Engineer: The target is a dehydrogenase (DH) domain-containing protein from Aspergillaceae.

Target sequence: MAFRLKVLAGTTFSSIIGIGLGLHHTTANIHAVPLTTTDPIFASKFYRSYNPNNNPTIHDLHIIRVPLSEIDPALLEDPPRLLERYCGGIWAGAGFALQRMLRKWLDKPNTDTTQLWSPSELLRSDYQVGTDIVAELEVIDQSSDSILIRGGDKTCNRGLRPLDALIEVAARVDKENNVVEFGFKSLFFQGIGRTDQLPMPGPVVWLHELYAKILLKSGVQYVLK

Starting minibinder sequence: SEAKKKVIRKLRTAFAEMTAIIALFFASPDNITLEGGTEITNIFLAAMGDVADYRRDYPNDNDDEDLNNELEYLIQRLQLMFTQLVTVVLVANS

Analyst: Every structure and binding effect discussed here is computed rather than measured.

Engineer: The binder's L90, on helix 3, rests against the target's F13 and I16. Does L90V improve predicted binding?

Analyst: No, it's roughly neutral. Valine touches the target's I16 and I17, so a shorter hydrophobic side chain seems to find comparable packing nearby. The starting design remains the running best.

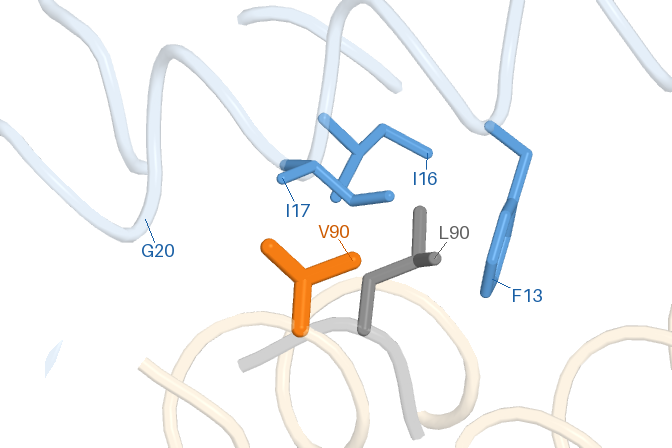
L90V beside target F13, I16, I17 and G20, with the old side chain gray, the new one orange and target residues blue. These views use one predicted model apiece and draw its polar contacts as dashes; a bond that most other predictions lack is treated as absent in the text.

Engineer: The binder's F44, on helix 2, touches target L102, and its V88, on helix 3, touches target L207 and L210. Is predicted binding stronger or weaker with F44W/V88N?

Analyst: Much weaker, so neither is kept. No reliable bound arrangement emerges, which leaves the new contacts unknown. Asparagine may put a polar amide against two leucines, or tryptophan may be too bulky, but the effects can't be separated.

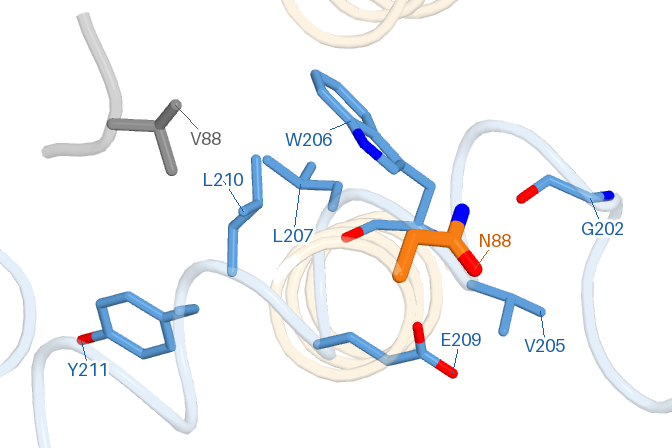
V88N, with the variant laid onto the earlier design's pose, near target W206, L207, L210 and Y211.

Engineer: Binder L45, on helix 2, meets target L5, while binder F82, on helix 3, meets target L102. What would you anticipate from L45V/F82I?

Analyst: Essentially no change in predicted binding. V45 lies against target K6, and I82 only grazes L102. Elsewhere, binder T19 reaches target P201, and binder Q76 hydrogen-bonds to target D153. Those gains may offset the smaller side chains, or the original bulk may matter little.

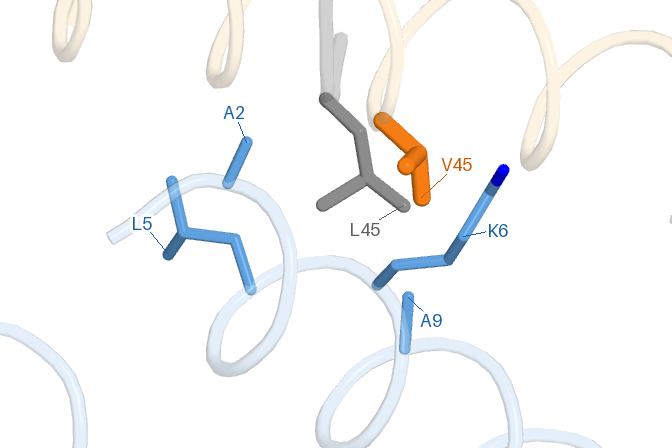
L45V with target A2, L5, K6 and A9.

Engineer: On binder helix 3, T87 touches target Y211 and I214, and L90 touches target F13 and I16. What's the predicted effect of T87D/L90Q?

Analyst: Negative, and strongly so. D87 keeps Y211 but loses I214. Q90 contacts target I16, I17 and G20, hydrogen-bonding to the backbone of I16 and G20. Other binder residues gain packing on target A9 and F13, while binder T83 loses target L102. Burying aspartate's charge against a hydrophobic surface is a plausible cost, though glutamine may contribute. The pair is dropped.

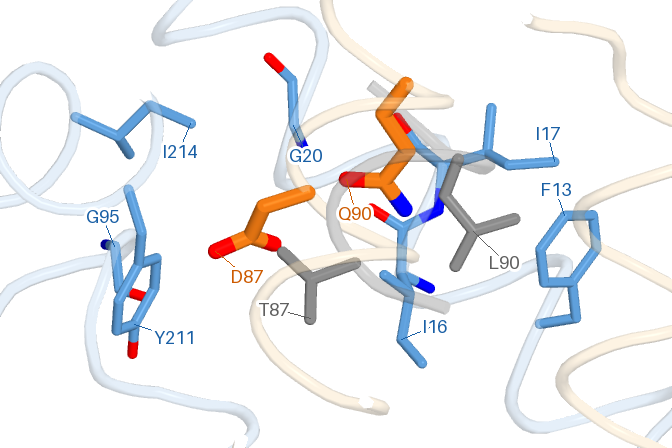
T87D/L90Q with target F13, I16, I17, G20, Y211 and I214.

Engineer: Q84, on binder helix 3, lies against target L207 and Y211. Can you tell me whether Q84M improves or worsens modelled binding?

Analyst: Neither; it looks neutral. Methionine keeps both contacts and adds target H208, and binder Q76 gains a hydrogen bond to target D153. The site seems to accept a long, uncharged side chain whether or not it is polar. The start is still the running best.

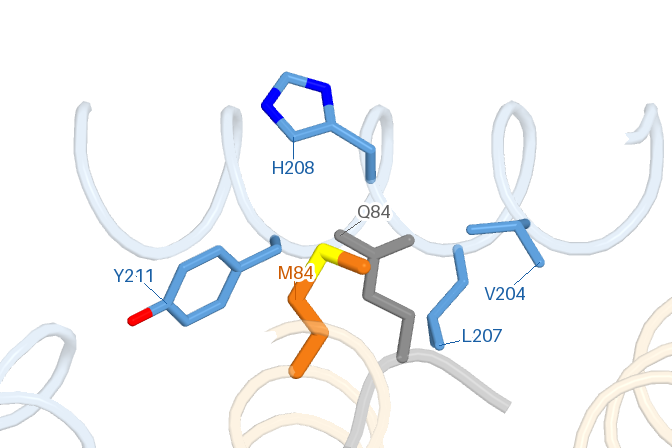
Q84M with target V204, L207, H208 and Y211.

Engineer: Binder F26, on helix 1, sits on target P203 and W206, while N42, on helix 2, has no lasting target contact. Does F26M/N42D improve predicted binding?

Analyst: Yes, and it becomes the running best. M26 keeps both partners, D42 makes no lasting contact either, and binder T19 gains target P203. Flexible methionine may let helix 1 settle more comfortably than a rigid ring does, but an indirect effect of aspartate is also possible.

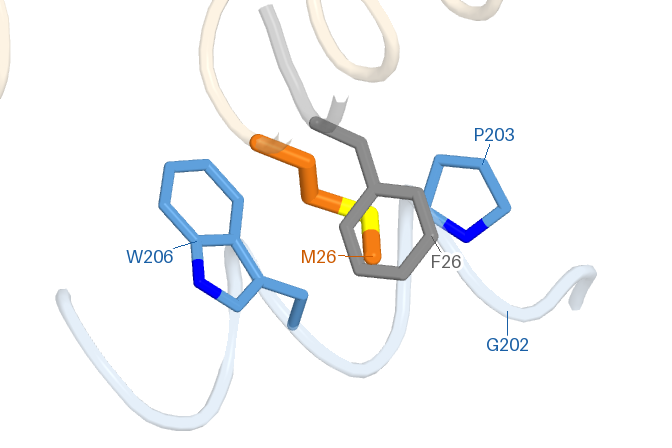
F26M with target G202, P203 and W206.

Engineer: T38, on binder helix 2, has no consistent partner on the target. If you tried T38L, what outcome would you anticipate?

Analyst: Essentially no change in computed binding, so threonine stays. Leucine finds no partner either, and extra hydrophobic surface presumably offers little with nothing to cover.

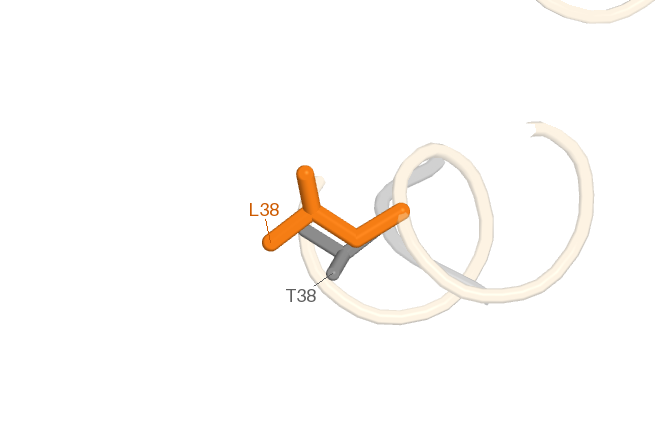
T38L, with no target residue close enough to draw.

Engineer: The binder's M26 now touches target P203 and W206. What's the predicted effect of M26A?

Analyst: Neutral. Alanine keeps W206 and gives up P203, which suggests that methionine's reach isn't essential. The running best retains M26.

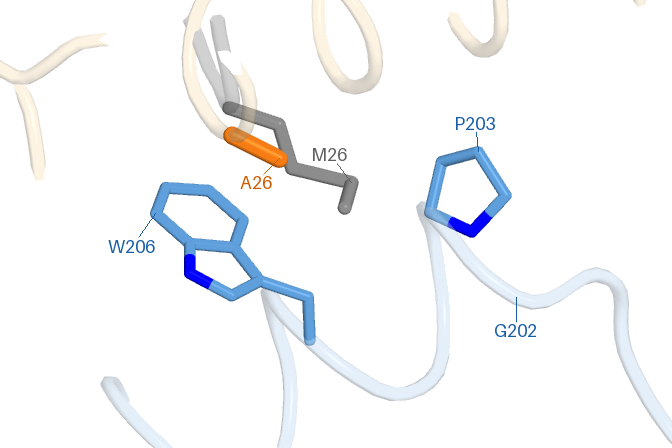
M26A with target G202, P203 and W206.

Engineer: On helix 3, binder T83 nestles against target L98, Q99 and L102, and binder L90 against target F13 and I16. Does T83H/L90I improve or worsen predicted binding?

Analyst: It worsens it, so both are left behind. H83 keeps threonine's partners, adds target Y211 and hydrogen-bonds to Q99. However, I90 holds only I16, and binder Q79 loses target L102. The larger histidine ring may crowd its site despite the added contacts, although isoleucine could share the blame.

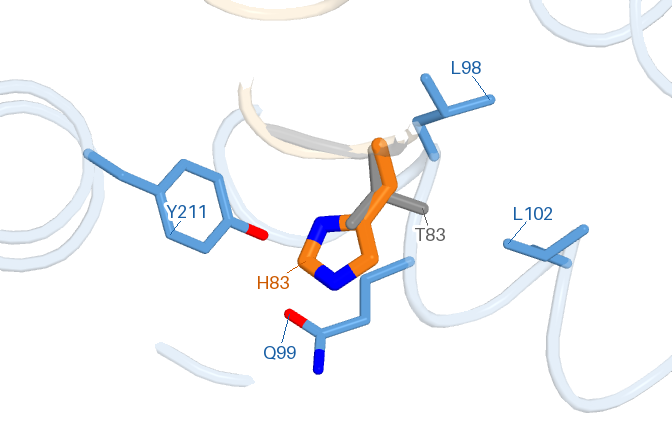
T83H with target L98, Q99, L102 and Y211.

Engineer: Binder M48, on helix 2, makes no regular target contact, while Y73, on helix 3, covers the target's loop residues P162 and L163. Pick the word for M48R/Y73L's predicted binding: stronger or weaker?

Analyst: Weaker, and the running best stands. R48 reaches target L106, L73 keeps both loop contacts, and binder Q76 hydrogen-bonds to target D153. But binder R77 loses target L163, and binder Q79 loses L106. Arginine may displace useful packing, or leucine may be a poor substitute for a broad aromatic ring.

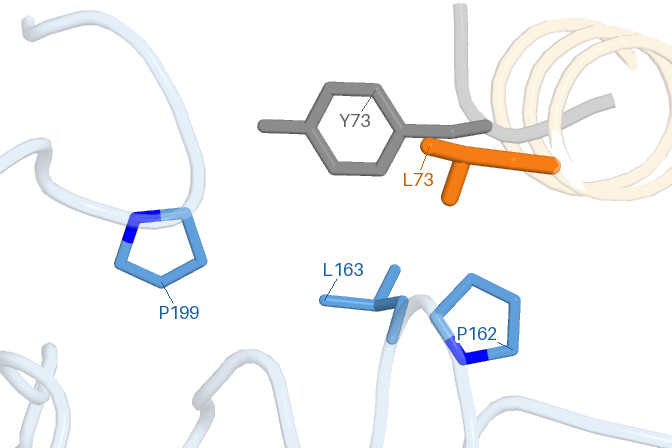
Y73L with target P162, L163 and P199.

Engineer: On binder helix 3, Q76 only brushes target R103, G152, D153 and K154, while R77 leans on target L163. What would you anticipate from Q76R/R77M?

Analyst: An improvement in predicted binding, and both carry forward. R76 lies against D153 and K154 and forms a salt bridge with D153, though it sits near the positive charges of R103 and K154. M77 touches target L163 and M200. Binder T19 and M81 also gain target P201 and V204, respectively. Methionine plausibly suits its hydrophobic neighbours better than a charged side chain, while the electrostatics at 76 look mixed. This design alone can't divide the credit.

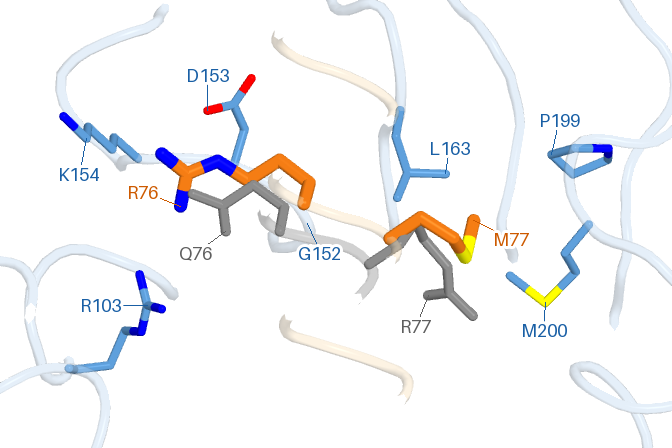
Q76R/R77M with target R103, D153, K154, L163 and M200.

Engineer: On binder helix 1, T19 touches target P201 and P203, and I22 touches target P203, W206 and L207. What's the effect of T19I/I22L on modelled binding?

Analyst: Neutral, so neither is adopted. I19 only skims the prolines and target V204, while L22 keeps its predecessor's partners and adds V204. Binder L45 gains target W105 and binder M77 gains V204, but binder A23 loses P203. The packing seems to be redistributed without net benefit.

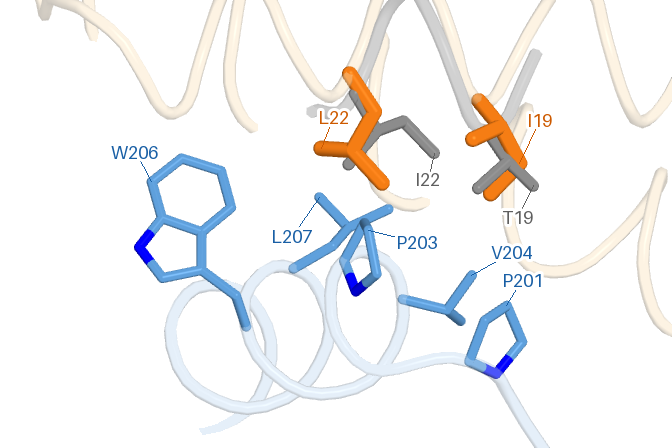
T19I/I22L with target P201, P203, V204, W206 and L207.

Engineer: The binder's F82 rests on target L102. Can you tell me whether F82D improves or worsens predicted binding?

Analyst: Neither; it looks neutral. Aspartate makes no sustained target contact. Together with the design containing I82, this suggests a peripheral position, where the ring is dispensable and a charge can face water. F82 stays.

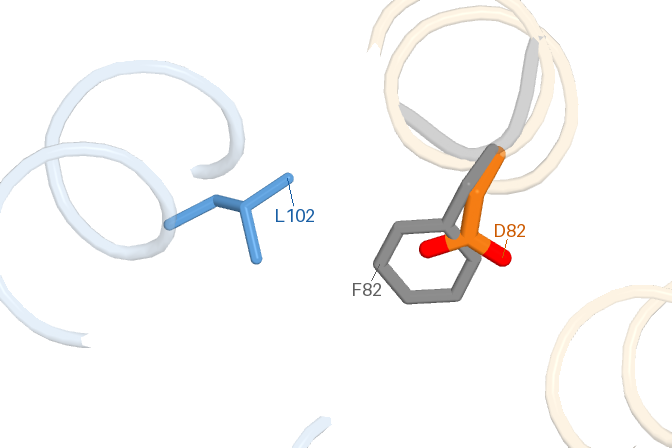
F82D with target L102.

Engineer: Binder M26 touches target P203 and W206, and binder R76 forms its salt bridge with target D153, close to R103 and K154. Does M26A/R76Q improve predicted binding?

Analyst: No, it's roughly neutral, and the running best is unchanged. A26 keeps only W206, Q76 touches D153 without a salt bridge, and binder N69 loses target P162. Since M26A alone is also neutral, R76 appears dispensable, which points to R77M as the likelier source of that earlier gain.

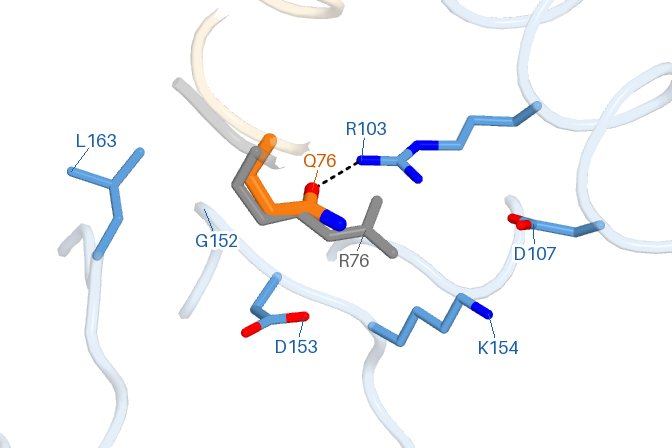
R76Q with target R103, D107, G152, D153, K154 and L163.

Engineer: Binder L90 still lies against target F13 and I16. Is L90G's computed binding stronger or weaker?

Analyst: Neither; about equal, and leucine stays. Glycine makes only glancing contact with target G20 and L21. With valine also tolerated, this side chain seems to contribute little. That shifts suspicion toward T87D and T83H in the earlier pairs, without clearing Q90 or I90.

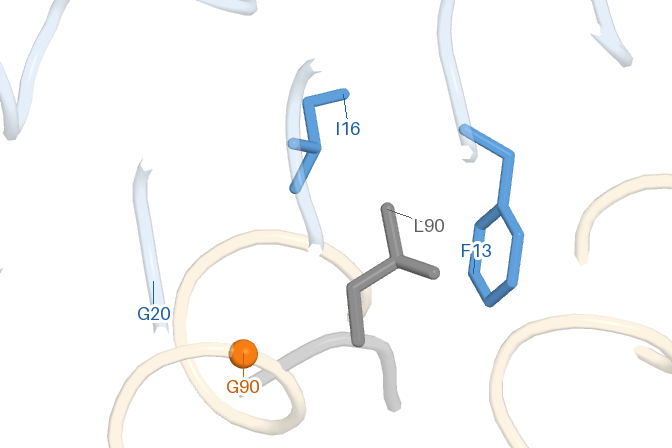
L90G with target F13, I16 and G20.

Engineer: L85, on binder helix 3, contacts target L207. If you tried L85A, what outcome would you anticipate?

Analyst: An improvement in predicted binding, so the replacement joins the running best. Alanine still touches L207, and the contacts don't explain the gain. A small side chain that favors helices might relieve crowding or steady helix 3.

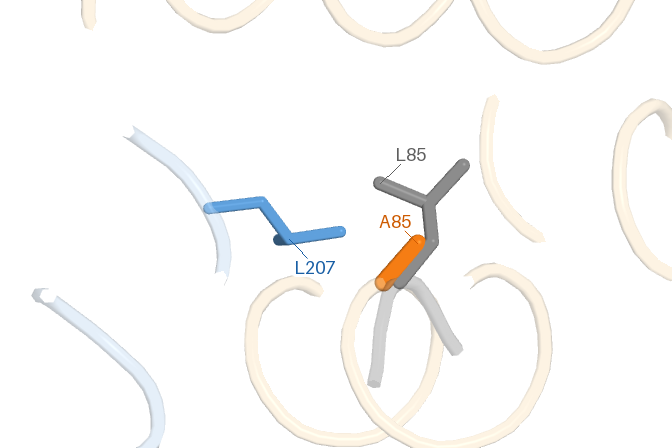
L85A with target L207.

Engineer: F25, on binder helix 1, lies against target W206. What's the predicted effect of F25M?

Analyst: Neutral. Methionine also meets W206, though binder Q84 loses its contact with target H208. Hydrophobic contact with the tryptophan seems sufficient without a second aromatic ring. F25 is retained.

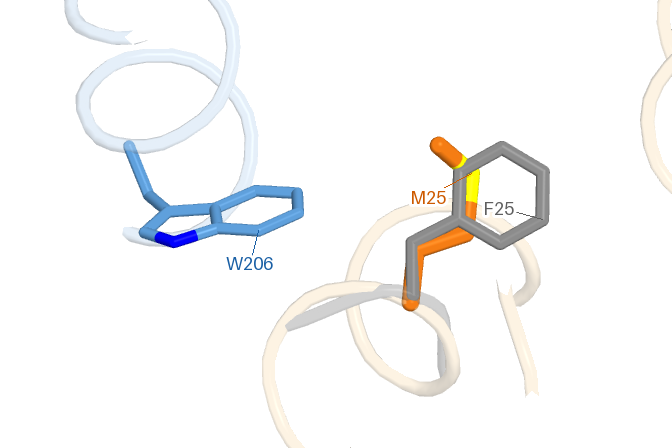
F25M with target W206.

Engineer: Binder M26 spans target P203 and W206. Does M26Q improve or worsen predicted binding?

Analyst: Neither; it looks neutral, so methionine stays. Like alanine, glutamine keeps only W206. Their similar outcomes suggest that the F26M/N42D gain comes from removing phenylalanine or adding D42, rather than from anything particular to methionine.

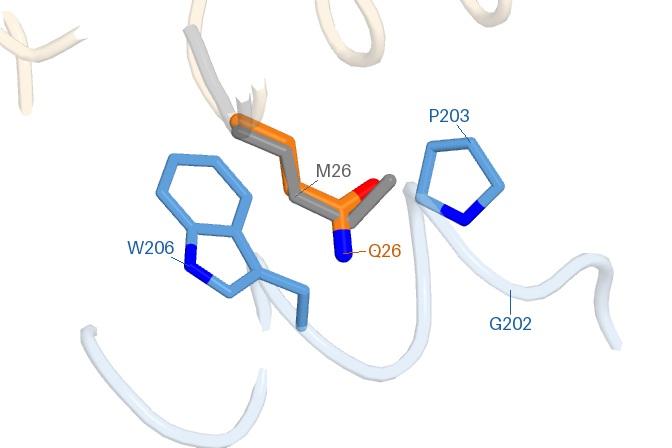
M26Q with target G202, P203 and W206.

Engineer: Which design is best overall?

Analyst: The one carrying F26M/N42D/Q76R/R77M/L85A. Its predicted binding is far better than the start's, and its interface is modelled with confidence.

Its sequence is: SEAKKKVIRKLRTAFAEMTAIIALFMASPDNITLEGGTEITDIFLAAMGDVADYRRDYPNDNDDEDLNNELEYLIRMLQLMFTQAVTVVLVANS

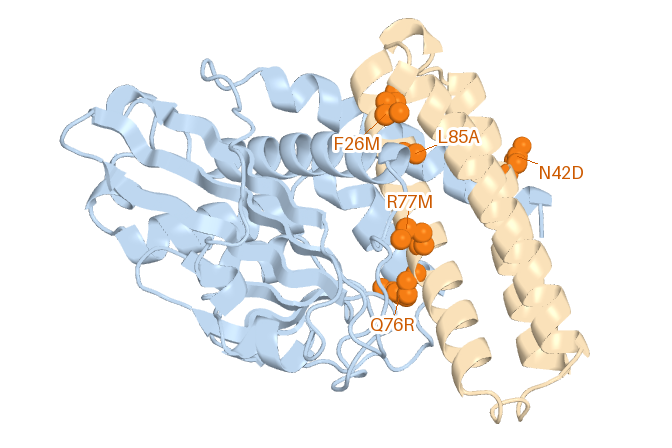
The whole final complex, with the target pale blue, the binder pale orange and the side chains that differ from the start as orange spheres.

Engineer: What does this target want from a binder?

Analyst: The predictions favor a largely hydrophobic face centred on helix 3. Binder T83 meets target L98, Q99 and L102, while binder T87, V88 and V91 cover target L207, L210, Y211 and I214. Compact, uncharged side chains look safest there. Alanine is preferred to leucine at binder position 85, and methionine probably suits position 77, against target L163 and M200. Binder Y73, Q79 and Q84 add hydrogen bonds to the target's P199 backbone, R103 and H208, respectively, although methionine also serves at 84.

On helix 1, binder positions 22 and 25 cover target W206 and accept the hydrophobic alternatives tried. Binder positions 26, 76, 82 and 90 tolerate quite different side chains.

The predictions argue against charge at binder position 87, a polar group at 88, extra bulk at 44 or 83, and arginine at 48 combined with losing the ring at 73. Each of those warnings comes from paired replacements, so the individual blame remains uncertain.